Designing a minibinder against ATP--cob(I)alamin adenosyltransferase

The target was ATP--cob(I)alamin adenosyltransferase from Puniceicoccales, possibly a single domain of it.

Target sequence: MKAPKHSTNLDEICYPYIYETSQLCDYEILAEDLFRQIGGILTLLPEAQEELFFELHELQPLLHNLKGSIRGHCSITASNLDWLLACYRVHKEYTGSTPPGFFLPRGPLPVPQLNQAGLDAKRLLRIMFRLQIEESVEVPEILFRFCNVLANYFSVLPKIVSRAHHFEEMPSPKQSDDVDMHY

Starting binder: MREREDPADVVYAVQQEFAREFREIYEALGLFRYPHSGLRTEAAEFYALIAEGFVRLRRALRSRSSLEEAIAELRRRFERGKAEFLERVRR

This is the structural model for those sequences.
């Protein structure tokens, strides 16, 4: 590994790969951002949310594994994917009585944080795709599947939290415009 | 079933009780404090079994099958998985 461009003092280097030109470092930082967000979400979860607490607690170390799964050995397994998919399906079924459409991403804590985590899962997918297409990096197929399920998982959790707080989700104005645009 | 509640909300509450029981086992074994312990793979497999049971419970609700029988089946699934998991812990 080349010496860092701006210092040879290891105390002035936060991450060995911080100056590399590859988007792999950006992937790793965003994965870390995401698993750090889980810590905040866990602090904010109501005690009655037993299932979400356990799932997010288990997910956090999986996201640490996700961070290292492109540069190193892929440590996301078919079992991890099956587990997350099963969790997502439970929540999807629960929220299926919610009116169809898109809702404004607001609500009681930790709804904002859950919405942001969902966005960051999509950002991971975008970086993985660019690594594959632009840099010819071999990205294990399971990581694409895992992060797709992860984004879907985070997209349904705000509905569960909102329902538990009796918070009425606000529909997106774009959704209601379609009715008037079909003159 | 109580008249005021959506059956989906009743099923969700039942799921939270099973999740609480699993969390208590996890906590008793110290797995929250030591996420890379040698038992985490087994515990994750046990929870995945329960999560699949939750999916089956929801499908039974949609098909208008007896809720009480579906909950009883989930209980049997949980107890079987728990017994298998705890047996591994003892070895």
């Amino acid at each position: 590994m080349k010496a860092p461009k701006h210092s040879t003092n290891l105390d002035e280097i936060c991450y060995p790969y911080i100056y590399e030109t590859s988007q792999l470092c950006d992937y790793e930082i965003l994965a870390e951002d995401l698993f750090r967000q889980i810590g905040g979400i866990l602090t904010l979860l109501p005690e009655a949310q037993e299932e979400l607490f356990f799932e997010l607690h288990e997910l956090q170390p999986l996201l640490h594994n996700l961070k290292g799964s492109i540069r190193g050995h892929c440590s996301i397994t078919a079992s991890n994917l099956d587990w997350l998919l099963a969790c997502y399906r439970v929540h999807k079924e629960y929220t299926g009585s919610t009116p169809p459409g898109f809702f404004l991403p607001r609500g009681p804590l930790p709804v904002p944080q859950l919405n942001q985590a969902g966005l960051d899962a999509k950002r991971l997918l975008r970086i993985m795709f660019r690594l594959q297409i632009e840099e010819s990096v071999e990205v294990p197929e399971i990581l694409f599947r895992f992060c797709n399920v992860l984004a879907n998982y985070f997209s349904v959790l705000p509905k569960i939290v909102s329902r538990a707080h009796h918070f009425e989700e606000m529909p997106s104005p774009k959704q209601s415009d379609d009715v008037d645009m079909h003159y | 079933m109580r008249e005021r509640e959506d059956p989906a909300d009743v099923v969700y509450a039942v799921q939270q009780e099973f999740a609480r029981e699993f969390r208590e086992i996890y906590e008793a074994l110290g797995l929250f404090r030591y996420p890379h312990s040698g038992l985490r793979t087994e515990a994750a497999e046990f929870y995945a079994l329960i999560a699949e049971g939750f999916v089956r419970l929801r499908r039974a609700l949609r098909s208008r099958s007896s809720l009480e029988e579906a909950i009883a089946e989930l209980r049997r699934r949980f107890e079987r998985g728990k017994a298998e998991f705890l047996e591994r812990v003892r070895r």

All structures and effects on binding described here were computed, not measured.

1. Relative to the starting design, F22D made a poorer predicted binder. In binder helix 1, F22 had rested against target F54, and with aspartate the complex could not be modelled reliably. A short, charged side chain was probably a poor partner for that aromatic ring.

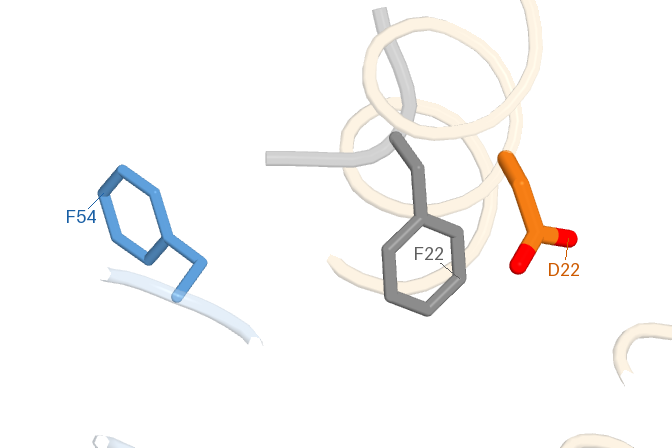
F22D beside target F54, with the old side chain in gray, the new one in orange and target residues in blue. Only one of the repeated predictions is pictured each time, with dashes for its possible hydrogen bonds; the description keeps to bonds found in a majority of the models.

2. R20N was predicted to reduce binding. R20, also in helix 1, had lain against target E50, and its replacement left no dependable binding arrangement. Asparagine may have lacked the reach or positive charge to suit this acidic neighbor.

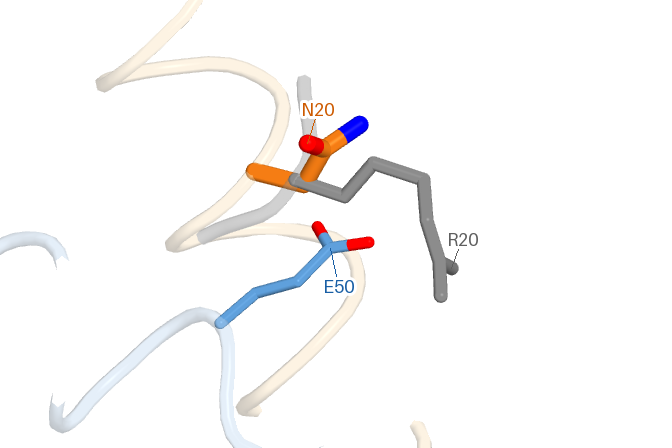
R20N beside target E50.

3. The computed effect of D9Q/Y12R on binding was a reduction. In helix 1, D9 had formed a salt bridge with target R163 and a hydrogen bond with Y94. Binder Y12 had hydrogen-bonded to target Q49 and packed against Y94 and I160. The variant's placement was too uncertain to assign new contacts, and losing either the acid or the ring could have been responsible.

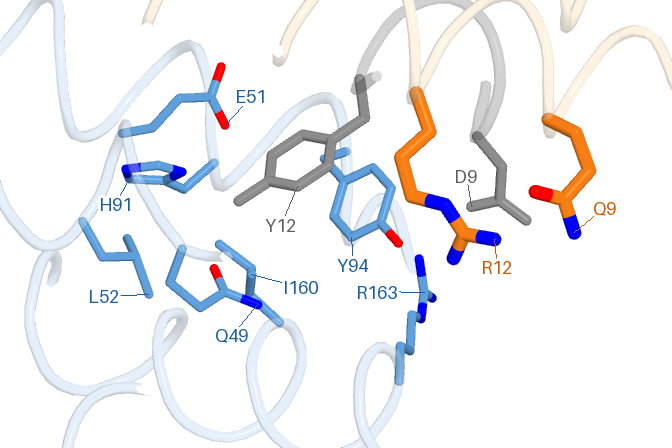
D9Q/Y12R near target Q49, Y94, I160 and R163.

4. E5R/Q15Y made a far better predicted binder and became the current lead. Binder loop position 5 had no stable target contact before or after. In helix 1, Q15 had only grazed target E51 and V90, whereas tyrosine packed against both. Binder Y12 also switched its hydrogen bond from target Q49 to E51, and binder A8 met target Y94. The larger ring plausibly filled spare room, though it was not tested alone.

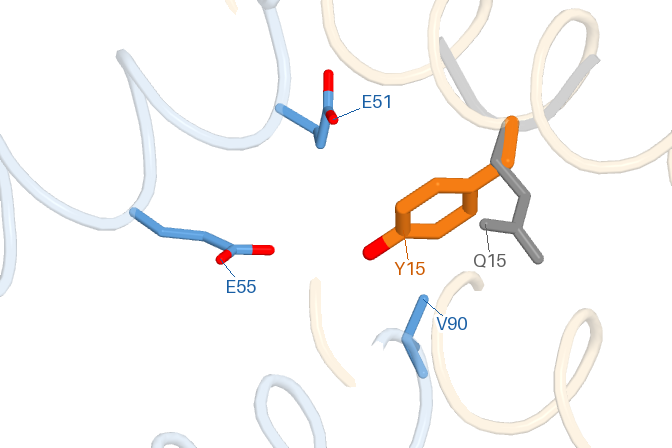
Q15Y with target E51, E55 and V90.

5. Q16K/Y26F was predicted to weaken binding relative to the current lead. Both positions lay in helix 1. Lysine still packed against target E51, but replaced Q16's hydrogen bond to it with one to the backbone of target A48. Phenylalanine kept Y26's packing on target F54 and E58 but lacked the hydroxyl that had bonded to E58. The cost could not be assigned to either change.

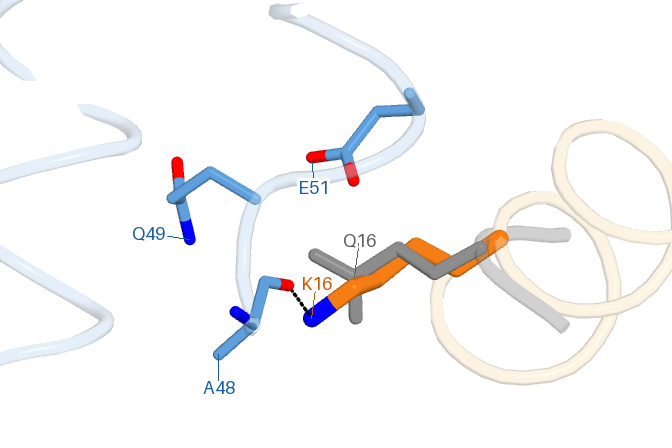
Q16K with target A48, Q49 and E51.

6. The modelled effect of V10A/R58F on binding was an improvement, and both changes were carried forward. Position 10 in helix 1 had no lasting target contact with either residue. In helix 2, R58 had packed against target E93, while phenylalanine covered Y94 too, possibly a better match for that aromatic surface. Hydrogen bonds also appeared from binder Y15, Q16 and E45 to target E55, the A48 backbone and S79, respectively, so the gain may have been distributed.

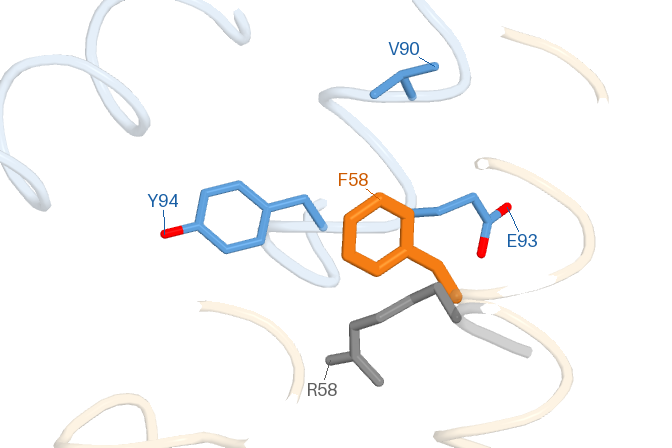
R58F with target V90, E93 and Y94.

7. Against the new lead, Y12A/Q16F made a poorer predicted binder. Binder Y12 had hydrogen-bonded to target E51 and H91 and nestled among those residues, V90, Y94 and I160. Alanine reached only Y94. Phenylalanine at 16 took over much of that packing but gave up glutamine's bonds to target E51 and the A48 backbone. A ring supplied from the next helical turn apparently could not make up the losses.

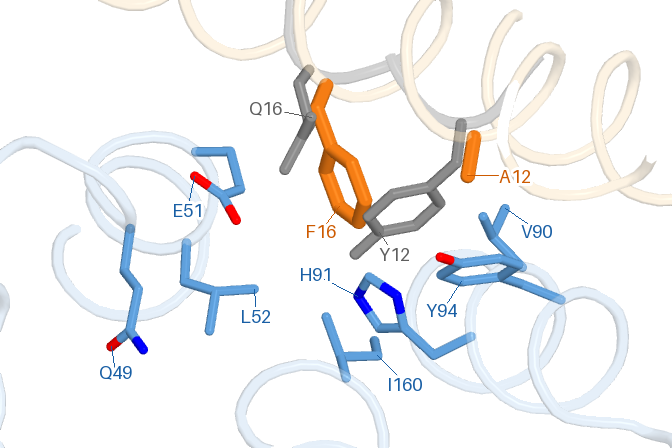
Y12A/Q16F among target E51, V90, H91, Y94 and I160.

8. Y12F/Y26V was predicted to leave binding about the same and was not kept. Binder F12 lost tyrosine's hydrogen bonds but still packed against target E51, H91, Y94 and I160, suggesting that the ring mattered more than the hydroxyl. Binder V26 lost touch with target F54 and E58, while binder R23 gained contact with that F54. Unless the changes offset each other, Y26's contacts were dispensable here.

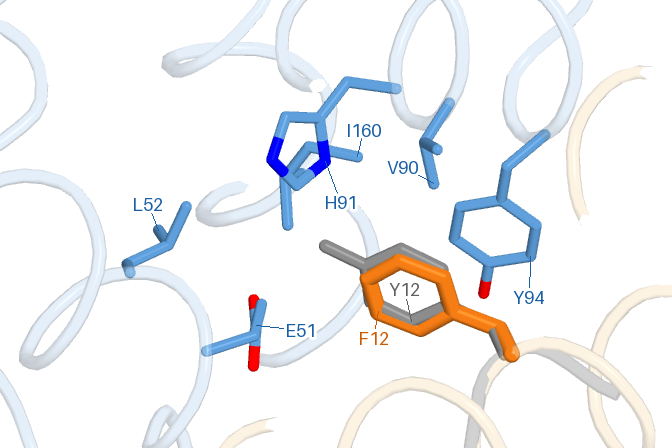
Y12F among target E51, H91, Y94 and I160.

9. The computed effect of A19G/A51L was weaker binding. In helix 1, glycine lost alanine's contact with target E51 and only brushed F54. In helix 2, leucine extended alanine's packing on target A86 to C87 and V90, but nearby binder Y47 lost its hydrogen bond to target E55 and its contact with W83. Leucine may have crowded the interface, or glycine may have loosened its helix.

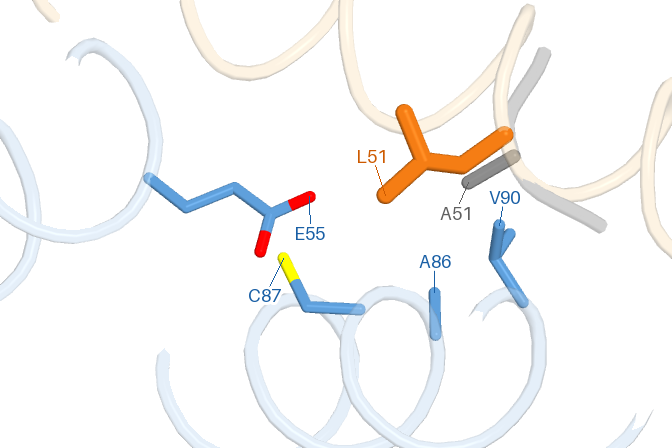
A51L with target E55, A86, C87 and V90.

10. E3Q/Y26E made a poorer predicted binder than the current lead. Binder loop residue E3 had just skimmed target R163, and neither new residue held a target contact. Binder Y12 and Y15 also lost their contacts with target E51. Since valine had been tolerated at 26, the missing ring seemed an insufficient explanation. Repulsion between binder E26 and target E58 was one possibility.

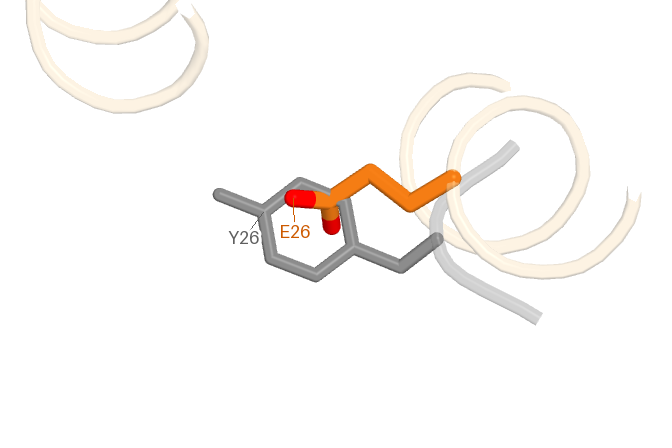
Y26E, with the old binder laid onto the new pose and no target residue close enough to draw.

11. H36N was predicted to have essentially no effect on binding and was not kept. In the loop after binder helix 1, histidine and asparagine alike made only glancing contact with target N65, consistent with the neutral result.

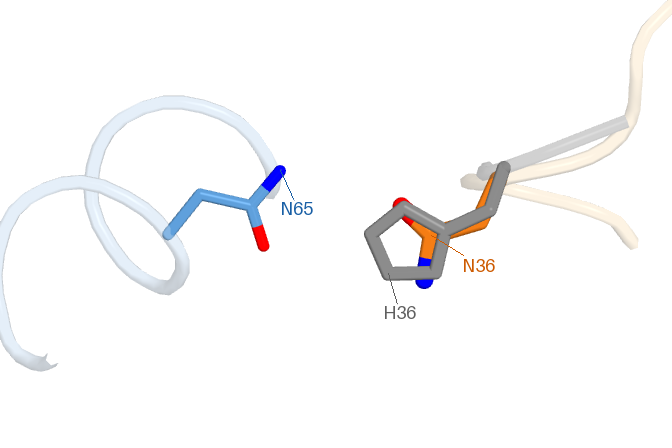
H36N beside target N65.

12. The modelled effect of Y12G/Y47F on binding was a reduction. Glycine at 12 gave up tyrosine's extensive contacts and scarcely reached target Y94. In helix 2, F47 retained packing on target F54, E55 and C87 but lost W83 and the hydrogen bond to E55. The result again fitted a need for a ring at binder position 12, although Y47F may have contributed.

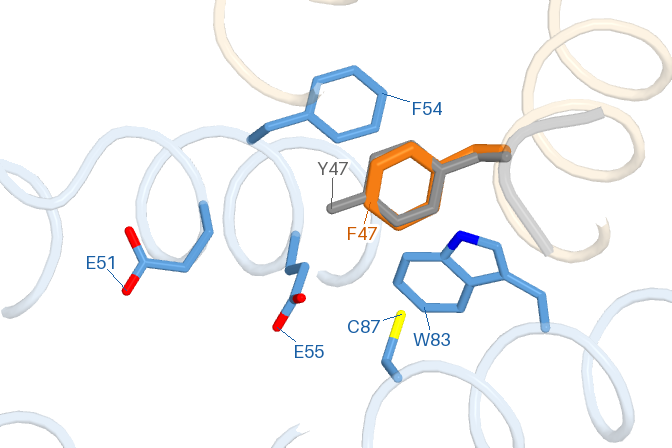
Y47F with target F54, E55, W83 and C87.

13. E45F/F58I, both in helix 2, made a roughly equivalent predicted binder, so the current lead stood. Binder F45 lost glutamate's hydrogen bond to target S79 and found no stable replacement. Binder I58 packed against target E93 and Y94 as phenylalanine had. This suggested that position 58 needed nonpolar bulk rather than a ring specifically, and that the S79 bond added little.

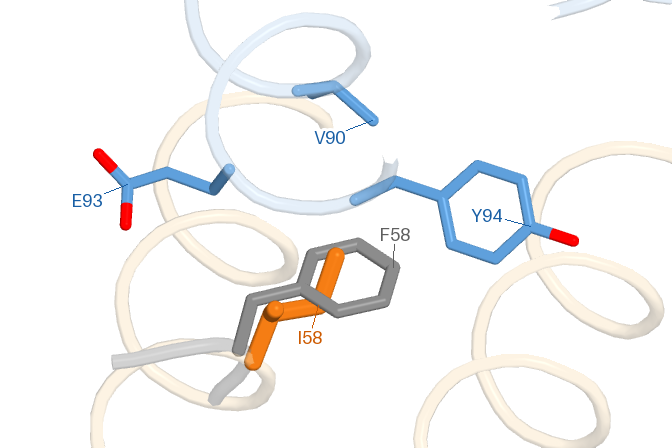
F58I with target V90, E93 and Y94.

14. H36N/R64G was predicted to enhance binding and became the current lead. This time binder N36 hydrogen-bonded to target N65, and binder R40 gained a bond to the backbone of target H57 and packing on E58. Position 64, in the loop after helix 2, had no persistent target contact either way. Because H36N alone had been neutral, the gain appeared to require R64G, perhaps through altered loop geometry.

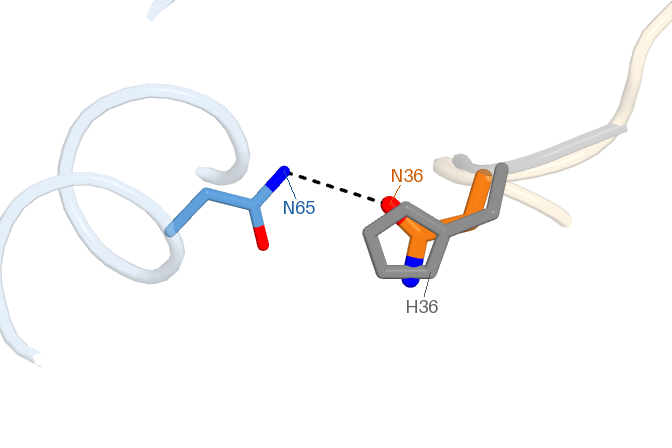
H36N beside target N65.

15. The computed effect of F54I on binding was an improvement, and the change was kept. In binder helix 2, phenylalanine had made only marginal contact with target V90. Isoleucine packed against it, and neighboring binder V55 gained contact with target E93. The smaller, branched side chain probably fitted the valine surface better.

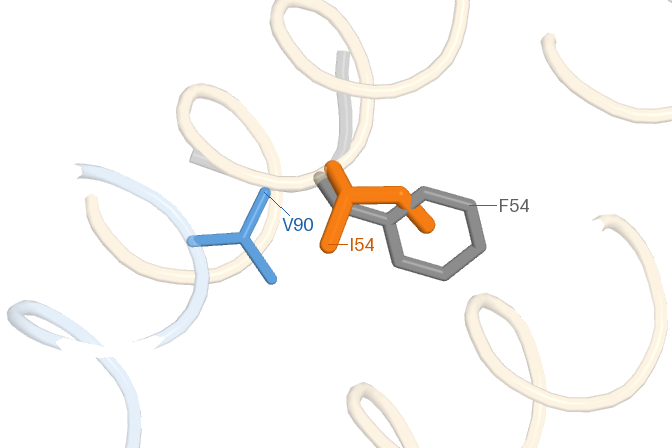
Binder change F54I beside target V90.

16. Relative to that lead, R33T/L74H made a poorer predicted binder. Neither binder position, 33 in a loop or 74 in helix 3, engaged the target before or after. However, binder R40 lost its salt bridge to target E58, and binder P35 and A48 lost their packing on target P61 and W83, respectively. The effect was presumably indirect, and the contacts did not reveal which change caused it.

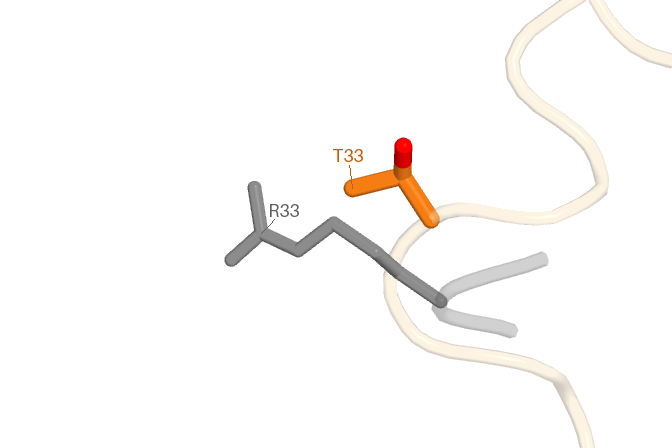
R33T, with no target residue close enough to draw.

The best design was variant 15, carrying E5R/V10A/Q15Y/H36N/F54I/R58F/R64G. It had a confidently modelled interface and was predicted to bind far better than the starting design.

Final binder: MRERRDPADAVYAVYQEFAREFREIYEALGLFRYPNSGLRTEAAEFYALIAEGIVRLFRALRSGSSLEEAIAELRRRFERGKAEFLERVRR

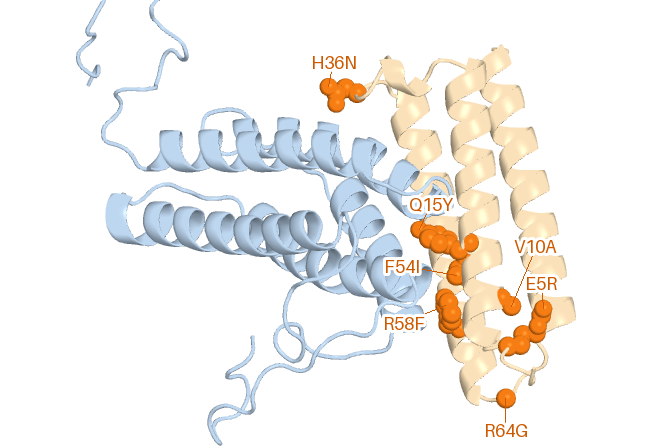
The final complex, with the target in pale blue, the binder in pale orange and side chains that differ from the start as orange spheres.

For this target, the predictions favored good coverage of the surface around E51, V90, H91, Y94 and I160. On the binder, that meant an aromatic ring at 12, tyrosine at 15, isoleucine at 54 and a bulky nonpolar residue at 58, although only isoleucine 54 was tested singly. They also favored keeping binder F22 against target F54 and binder R20 against target E50. With less direct evidence, they supported binder D9 near target R163, binder Q16 and Y47 for their polar and packing contacts, alanines at 19 and 51, and N36 together with G64.

The predictions argued against aspartate at binder position 22 and asparagine at 20. From paired changes, they also cautioned against removing the ring at 12, placing an acid at 26, or combining glycine at 19 with leucine at 51. Even binder residues without target contacts, such as R33 and L74, could not be assumed free to change.